# Editing a minibinder against a DUF1292 domain-containing protein

The target is a DUF1292 domain-containing protein.

Target sequence: MQITTASLIVNPCDDEYDDMALLCCHSEDGELFSLTRFPDENEVEITIRDDKTHTVSSLKVTFSAERLLVEIDPADGNELDGHKVFEIHHSTSADELRDVEETLQIILENVGTYVSEIA

Starting binder sequence: MNREELREFIRDLRRALREAGIDAEDFIDALFSIVDDADDEVSDRTIMRKIIRRLRIFMKLHPGSEPVYVYYRELLEALRAQ

Predicted complex (target, then binder):
Amino acid sequence: MQITTASLIVNPCDDEYDDMALLCCHSEDGELFSLTRFPDENEVEITIRDDKTHTVSSLKVTFSAERLLVEIDPADGNELDGHKVFEIHHSTSADELRDVEETLQIILENVGTYVSEIA
Amino acid sequence: MNREELREFIRDLRRALREAGIDAEDFIDALFSIVDDADDEVSDRTIMRKIIRRLRIFMKLHPGSEPVYVYYRELLEALRAQ
Repeated sequence: MQITTASLIVNPCDDEYDDMALLCCHSEDGELFSLTRFPDENEVEITIRDDKTHTVSSLKVTFSAERLLVEIDPADGNELDGHKVFEIHHSTSADELRDVEETLQIILENVGTYVSEIA
Repeated sequence: MNREELREFIRDLRRALREAGIDAEDFIDALFSIVDDADDEVSDRTIMRKIIRRLRIFMKLHPGSEPVYVYYRELLEALRAQ
């Protein structure tokens, strides 16, 4: 599944919303992609479009200045319209890339593999 | 909150969004589906967390949605009280 978005929008856990870390974006067609994590759980919830959600206990995420690549086990892909790879092309400003990286590390803690291609 | 309490919560949110002039029918339908489509063995806590995720996503994509923020905080406090 390939998505193009202007920016990745993130929120690590903070005092006001401290129960969940999230990354989300809209495709250029307006469809949602999101990753959410409650820190006390061992699963990440993936949402595609407006209504397809599935919780995964293993995933690999590769992040660069122009691309976010999300890879899940094939069995999990059956619940997400058969997609096991999500490639998000993004134009997130350079000033925000560190915030995205920090949020991904929180989302993936003890659940997934994070690969940084930023530097 | 049990499933009937969660349905009333979602109805109250729908009313608040309509009164604020915010057209969020698909969002509200997604929230009802979380409750109505959950198998009987799914815990109330799990359902509440799914709703909290969807509220938080909506708030992030629609900054300044005061009614959603109010209901998000209410549900989060209810979850922590369990």

All structures and binding outcomes here come from computational models of the complex rather than from measurement.

## Arg49 to Tyr

With tyrosine in place of the binder's Arg49, we'd expect far weaker binding than for the parent, the best design so far. Arg49, in helix 3, rests against the target's Phe38 and forms salt bridges with Asp40 and Glu41. The variant has no reliably modelled binding position, plausibly because tyrosine cannot balance this acidic loop. The parent is kept.

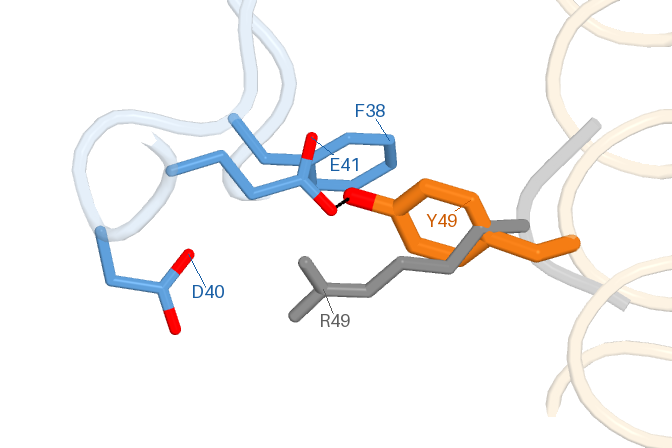
Tyrosine (orange) in place of binder Arg49 (gray), with target Phe38, Asp40 and Glu41 (blue). Dashes in these pictures mark polar contacts in a single prediction; only those that persist from model to model count as bonds in the text.

## Leu61 to Lys

Lysine in place of Leu61 is predicted to be strongly affinity-reducing. The leucine, also in helix 3, lies against the target's Cys24 and His26. With lysine, the model cannot place the binder with certainty; partly burying a charge against these strand residues may be costly. The edit is dropped.

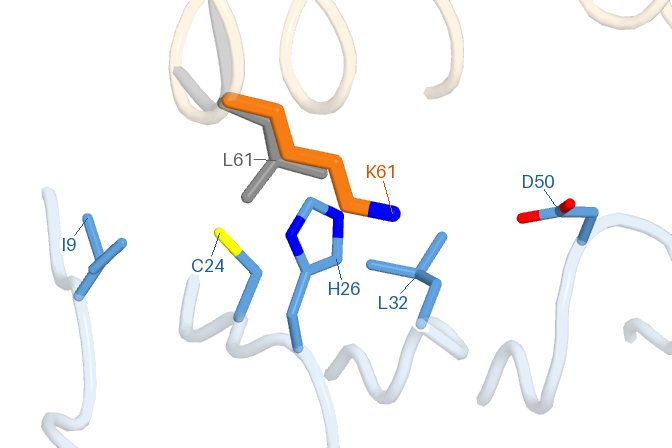
Lysine in place of Leu61, overlaid on the parent's pose, near target Cys24, His26 and Leu32.

## Arg49 to Tyr and Arg56 to Tyr

With tyrosines in place of Arg49 and Arg56, the binder is expected to show a large loss in affinity. Arg56 hydrogen-bonds to the target's Asn11 and lies along Met20 and Leu22. No dependable complex emerges, but Tyr49 alone has the same effect, so little can be learned about Tyr56. Neither edit is kept.

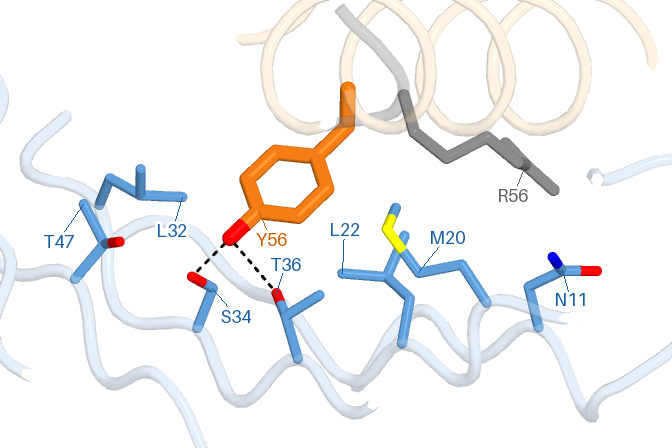
Tyrosine in place of Arg56, with target Asn11, Met20 and Leu22.

## Arg54 to Trp and Ile57 to Ala

This design has tryptophan in place of Arg54 and alanine in place of Ile57; predicted affinity falls sharply. Arg54 has no consistent partner, whereas Ile57 covers the target's Leu32, Ser34 and Thr36. Alanine could leave a gap and tryptophan could crowd the interface, but the binding position is uncertain and the effects are inseparable. The parent stays.

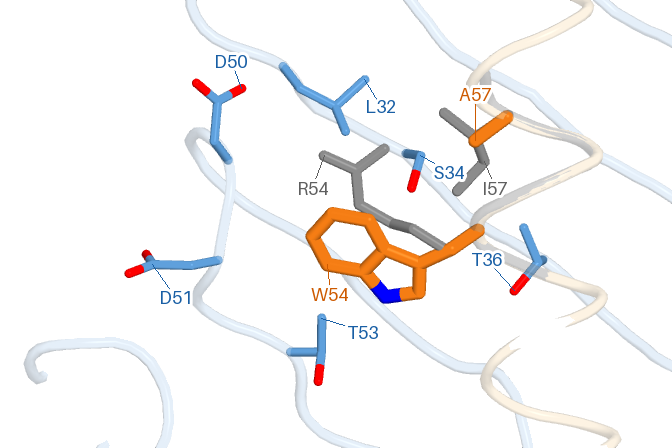
Tryptophan in place of Arg54 and alanine in place of Ile57, overlaid on the parent's pose, near target Leu32, Ser34, Thr36 and Asp51.

## Arg49 to Tyr and Arg56 to Lys

For tyrosine in place of Arg49 with lysine in place of Arg56, we'd expect much weaker binding than the parent's. Lysine preserves the charge at 56, but the salt bridges from 49 to the target's acidic loop are impossible, and no convincing complex forms. Tyr49 could account for the whole loss. The pair is discarded.

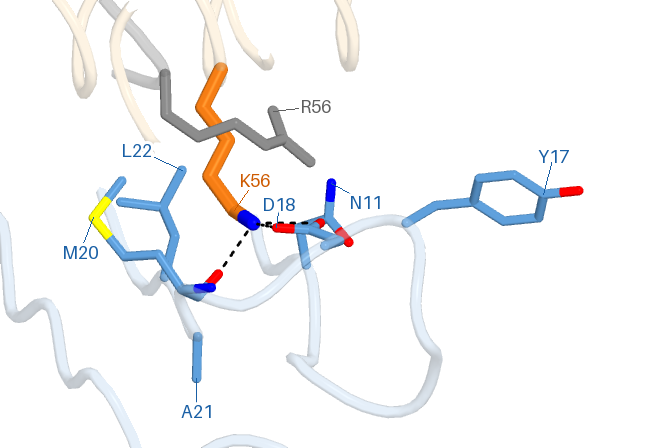
Lysine in place of Arg56, with target Asn11, Asp18, Met20 and Leu22.

## Leu61 to Gln

Glutamine in place of Leu61 is computed to be affinity-reducing, though less so than lysine. Again the binder's placement is unresolved. Since a neutral polar group also falls short, the target surface at Cys24 and His26 seems to prefer a nonpolar partner. Leucine stays.

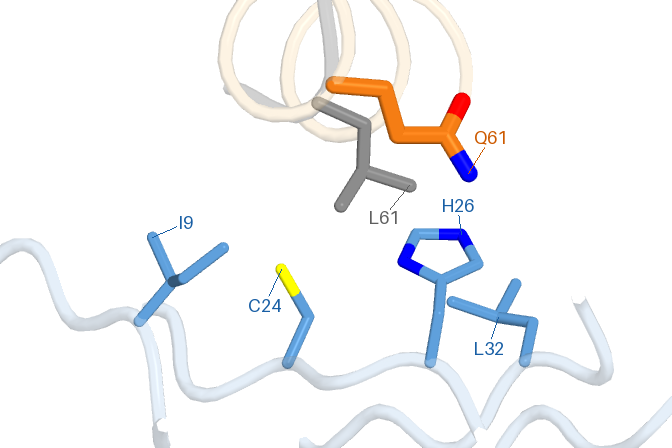
Glutamine in place of Leu61, with target Ile9, Cys24, His26 and Leu32.

## Arg53 to Lys

With lysine in place of Arg53, the binder is predicted to gain affinity over the parent. Lysine gives up a hydrogen bond to the target's Thr36 but retains the salt bridges to Glu41 and Glu45 and the packing against Met20, Thr36 and Phe38. The binder's Lys60 gains a hydrogen bond to the backbone of target Val10. The slimmer cation may let helix 3 seat better. This design becomes the parent.

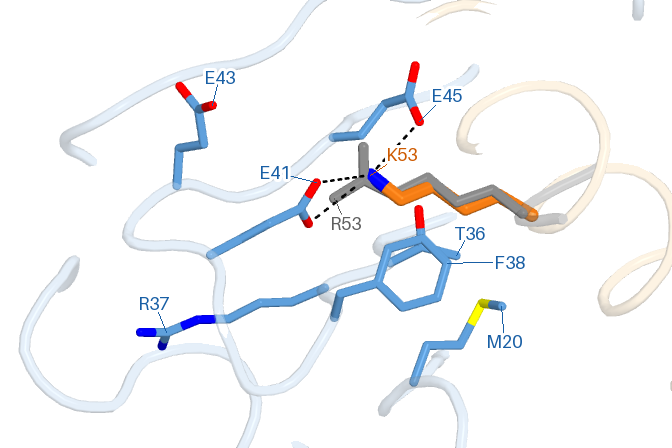
Lysine in place of Arg53, with target Met20, Thr36, Phe38, Glu41 and Glu45.

## Lys53 to Glu

The next design carries glutamate in place of Lys53; modelled affinity drops steeply. Glutamate hydrogen-bonds to the target's Ser34 but loses Phe38, Glu41 and Glu45. The binder's Arg49 and Lys50 also lose salt bridges, to Asp40 and Glu45 respectively, although its Arg45 gains one to Glu41. Repulsion from the acidic patch is the likely cause. Lys53 is retained.

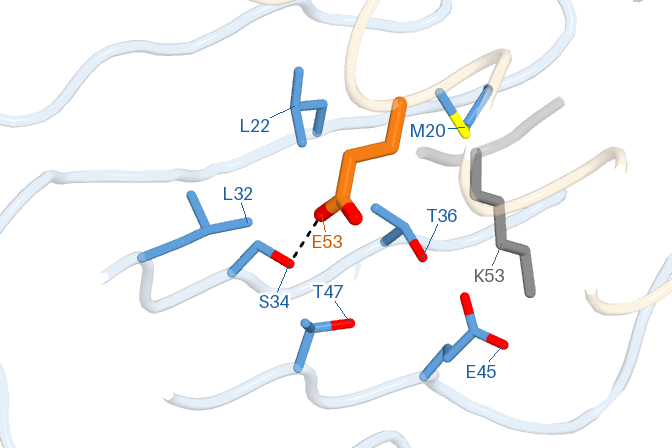
Glutamate in place of Lys53, with target Met20, Ser34, Thr36 and Glu45.

## Arg54 to Val

For valine in place of Arg54, we'd expect binding far weaker than the parent's. The arginine only grazes the target's Leu32, so its contacts do not explain why the variant lacks a well-defined binding position. Valine's poor fit in helices, or the lost positive charge, might contribute. The edit is set aside.

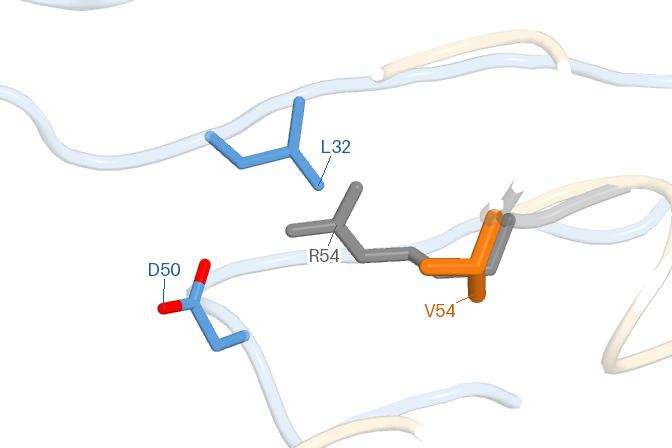
Valine in place of Arg54, overlaid on the parent's pose, near target Leu32 and Asp50.

## Lys53 to Gln and Arg56 to Ile

Glutamine in place of Lys53, together with isoleucine in place of Arg56, is predicted to be affinity-reducing. Gln53 reaches the target's Ser34 and Thr36 but makes no salt bridges. Ile56 keeps contact with Met20 and Leu22 but loses arginine's pairing with Asp19 in this parent. The binder shifts, and its Arg73 takes up Asp19. Removing both charges probably outweighs that compensation. The parent stands.

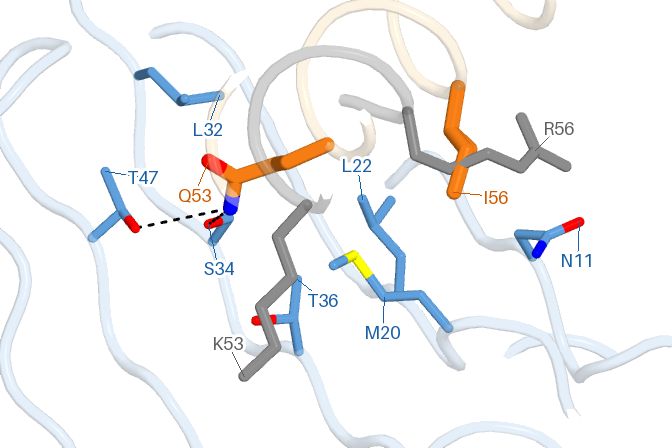
Glutamine in place of Lys53 and isoleucine in place of Arg56, with target Asn11, Met20, Leu22, Ser34 and Thr36.

## Ile57 to Lys and Leu61 to Met

With lysine in place of Ile57 and methionine in place of Leu61, the binder is expected to lose much of its affinity. The original pair covers the target's Cys24, His26, Leu32, Ser34 and Thr36, and the variant cannot be docked with confidence. A charge on this uncharged patch is a plausible cause, but methionine may share responsibility. Both edits are dropped.

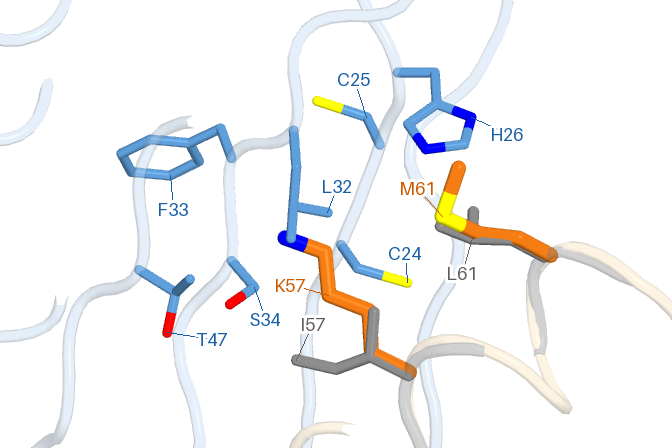
Lysine in place of Ile57 and methionine in place of Leu61, overlaid on the parent's pose, near target Cys24, His26, Leu32 and Ser34.

## Arg49 to Lys and Arg56 to Lys

This design puts lysines in place of Arg49 and Arg56; computed affinity rises above the parent's. Lys49 preserves arginine's contacts with the target's Phe38, Asp40 and Glu41. Lys56 stays against Met20 and Leu22, trades Tyr17 for Asn11, and pairs with Asp18 instead of Asp19. The binder's Arg45 also gains a salt bridge to Asp40.

Neither edit can be credited alone, but the result suggests that tyrosine was the liability in the earlier Tyr49 and Lys56 design. Both lysines are carried forward.

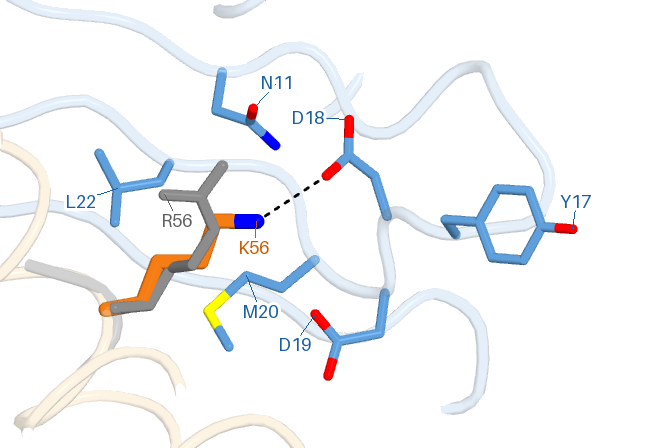
Lysine in place of Arg56, with target Asn11, Asp18, Asp19, Met20 and Leu22.

## Ile34 to Arg

For arginine in place of Ile34, we'd expect stronger binding than the parent's. The isoleucine, in helix 2, makes no lasting contact, while the longer arginine forms a salt bridge with the target's Asp51. The binder's Arg54 now touches Asp51 too, and its Tyr72 hydrogen-bonds to Asp18. Engaging another carboxylate probably extends the interface. This design is the new parent.

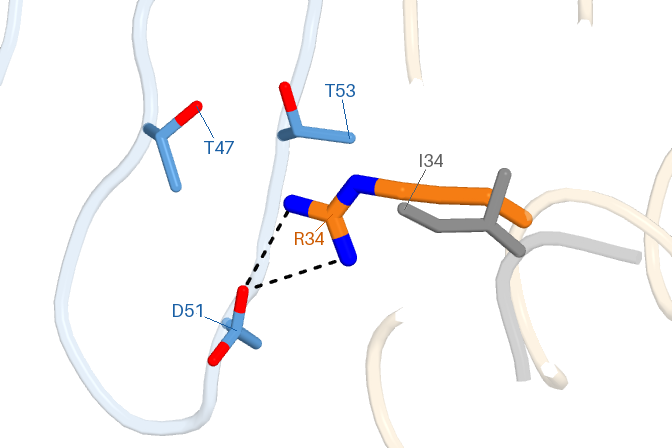
Arginine in place of Ile34, with target Thr47, Asp51 and Thr53.

## Lys53 to His

Histidine in place of Lys53 is modelled as strongly affinity-reducing. The ring preserves the packing and hydrogen-bonds to the target's Thr36, yet the salt bridges to Glu41 and Glu45 disappear, as do those from binder Arg45 and Lys49 to Asp40. Histidine is shorter and mostly neutral, so packing without charge appears insufficient here. Lysine stays.

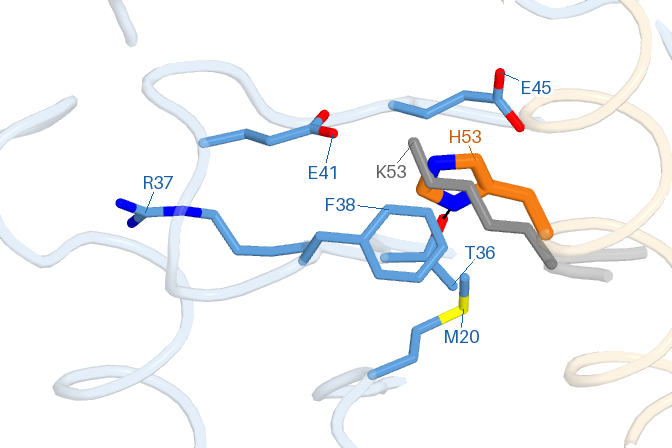
Histidine in place of Lys53, with target Met20, Thr36, Phe38, Glu41 and Glu45.

## Ile47 to Leu

With leucine in place of Ile47, the binder is predicted to show roughly the parent's affinity. Although this position lies in helix 3, neither side chain engages the target consistently, and exchanging similar hydrophobic residues presumably disturbs little. The parent is unchanged.

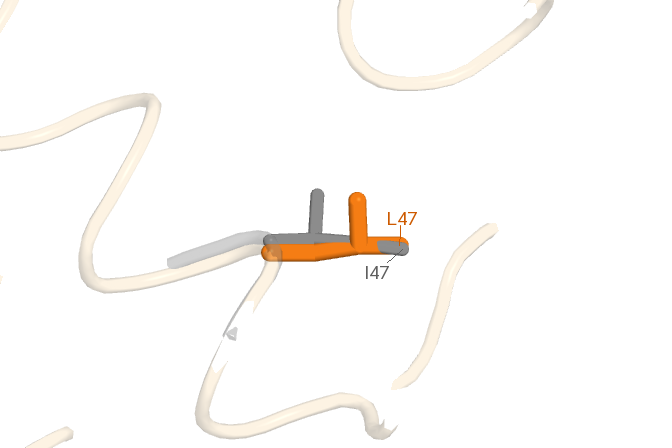
Leucine in place of Ile47, with no target residue near enough to draw.

## Ile52 to Glu

This variant has glutamate in place of Ile52; predicted affinity decreases greatly. Isoleucine sits against the target's Phe38. Glutamate still touches that ring, and Met20 too, but brings negative charge close to Asp19. Salt bridges from binder Arg45 and Lys49 to Asp40, and from Lys53 to Glu41, are lost, suggesting that repulsion unsettles the neighbouring contacts. The edit is not adopted.

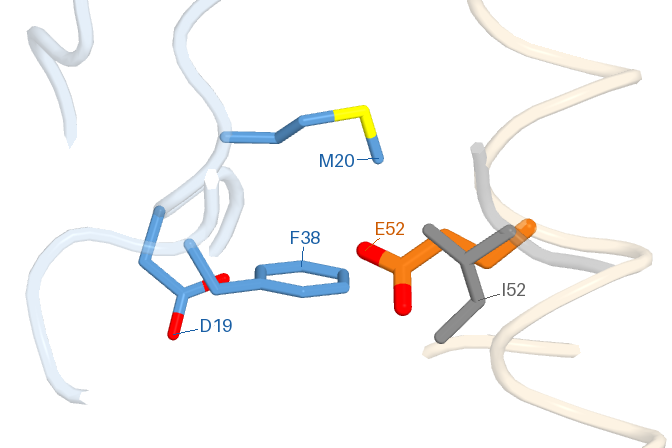
Glutamate in place of Ile52, with target Asp19, Met20 and Phe38.

## Leu55 to Met and Lys60 to Met

For methionines in place of Leu55 and Lys60, we'd expect binding on par with the parent's. Neither residue at 55 holds a target contact. Met60 keeps lysine's packing against the target's Ile9 and Leu22 but loses Asn11, while binder Arg73 gains a hydrogen bond to the Tyr17 backbone. Position 60 may depend more on its aliphatic length than its charge. The parent is retained.

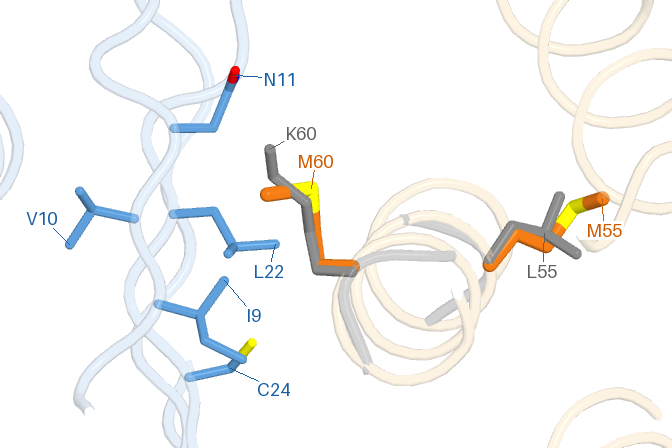
Methionines in place of Leu55 and Lys60, with target Ile9, Asn11 and Leu22.

## Arg45 to Lys and Lys50 to Asn

Lysine in place of Arg45, combined with asparagine in place of Lys50, is predicted to be strongly affinity-reducing. Lys45 does not maintain the salt bridge to the target's Asp40, and the short, neutral Asn50 only brushes Glu45, lysine's former partner. Binder Arg54 picks up Glu45, apparently without making up the loss. Either edit could be responsible, and neither is kept.

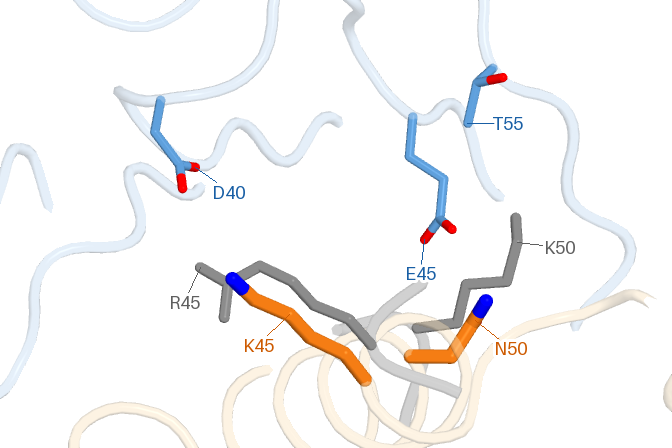
Lysine in place of Arg45 and asparagine in place of Lys50, with target Asp40, Glu45 and Thr55.

## What the target wants from a binder

The best design overall has arginine in place of Ile34 and lysines in place of Arg49, Arg53 and Arg56. Its interface is modelled with confidence, and it is predicted to bind far better than the starting binder.

Final binder sequence: MNREELREFIRDLRRALREAGIDAEDFIDALFSRVDDADDEVSDRTIMKKIIKRLKIFMKLHPGSEPVYVYYRELLEALRAQ

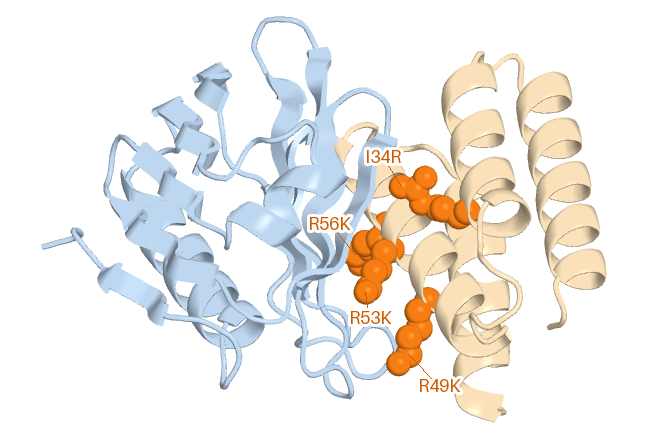
The final complex, with the target pale blue, the binder pale orange and side chains that differ from the start as orange spheres.

The predictions favor a binder whose helix 3 presents long, positive side chains to the target's acidic residues. Lys49 meets Asp40 and Glu41, Lys53 meets Glu41 and Glu45, and Lys56 meets Asp18, while all three also lie against nonpolar groups. Arg45 and Lys50 supply further salt bridges, and Arg34 from helix 2 joins Arg54 at the target's Asp51. Lysine is not always a safe substitute for arginine, since it fails to hold the contact from position 45 in the pair tested.

Among these charges, the models favor hydrophobic side chains: Ile52 against the target's Phe38, Ile57 over Leu32, Ser34 and Thr36, and Leu61 at Cys24 and His26. Position 60 appears to accept lysine or methionine against Ile9 and Leu22. Helix 4 adds contacts with Phe38 and the target loop from Glu16 to Asp19, though these binder positions are untested.

The predictions argue against negative charge at binder positions 52 or 53, tyrosine at 49, histidine at 53, valine at 54, and polar or charged replacements for Leu61.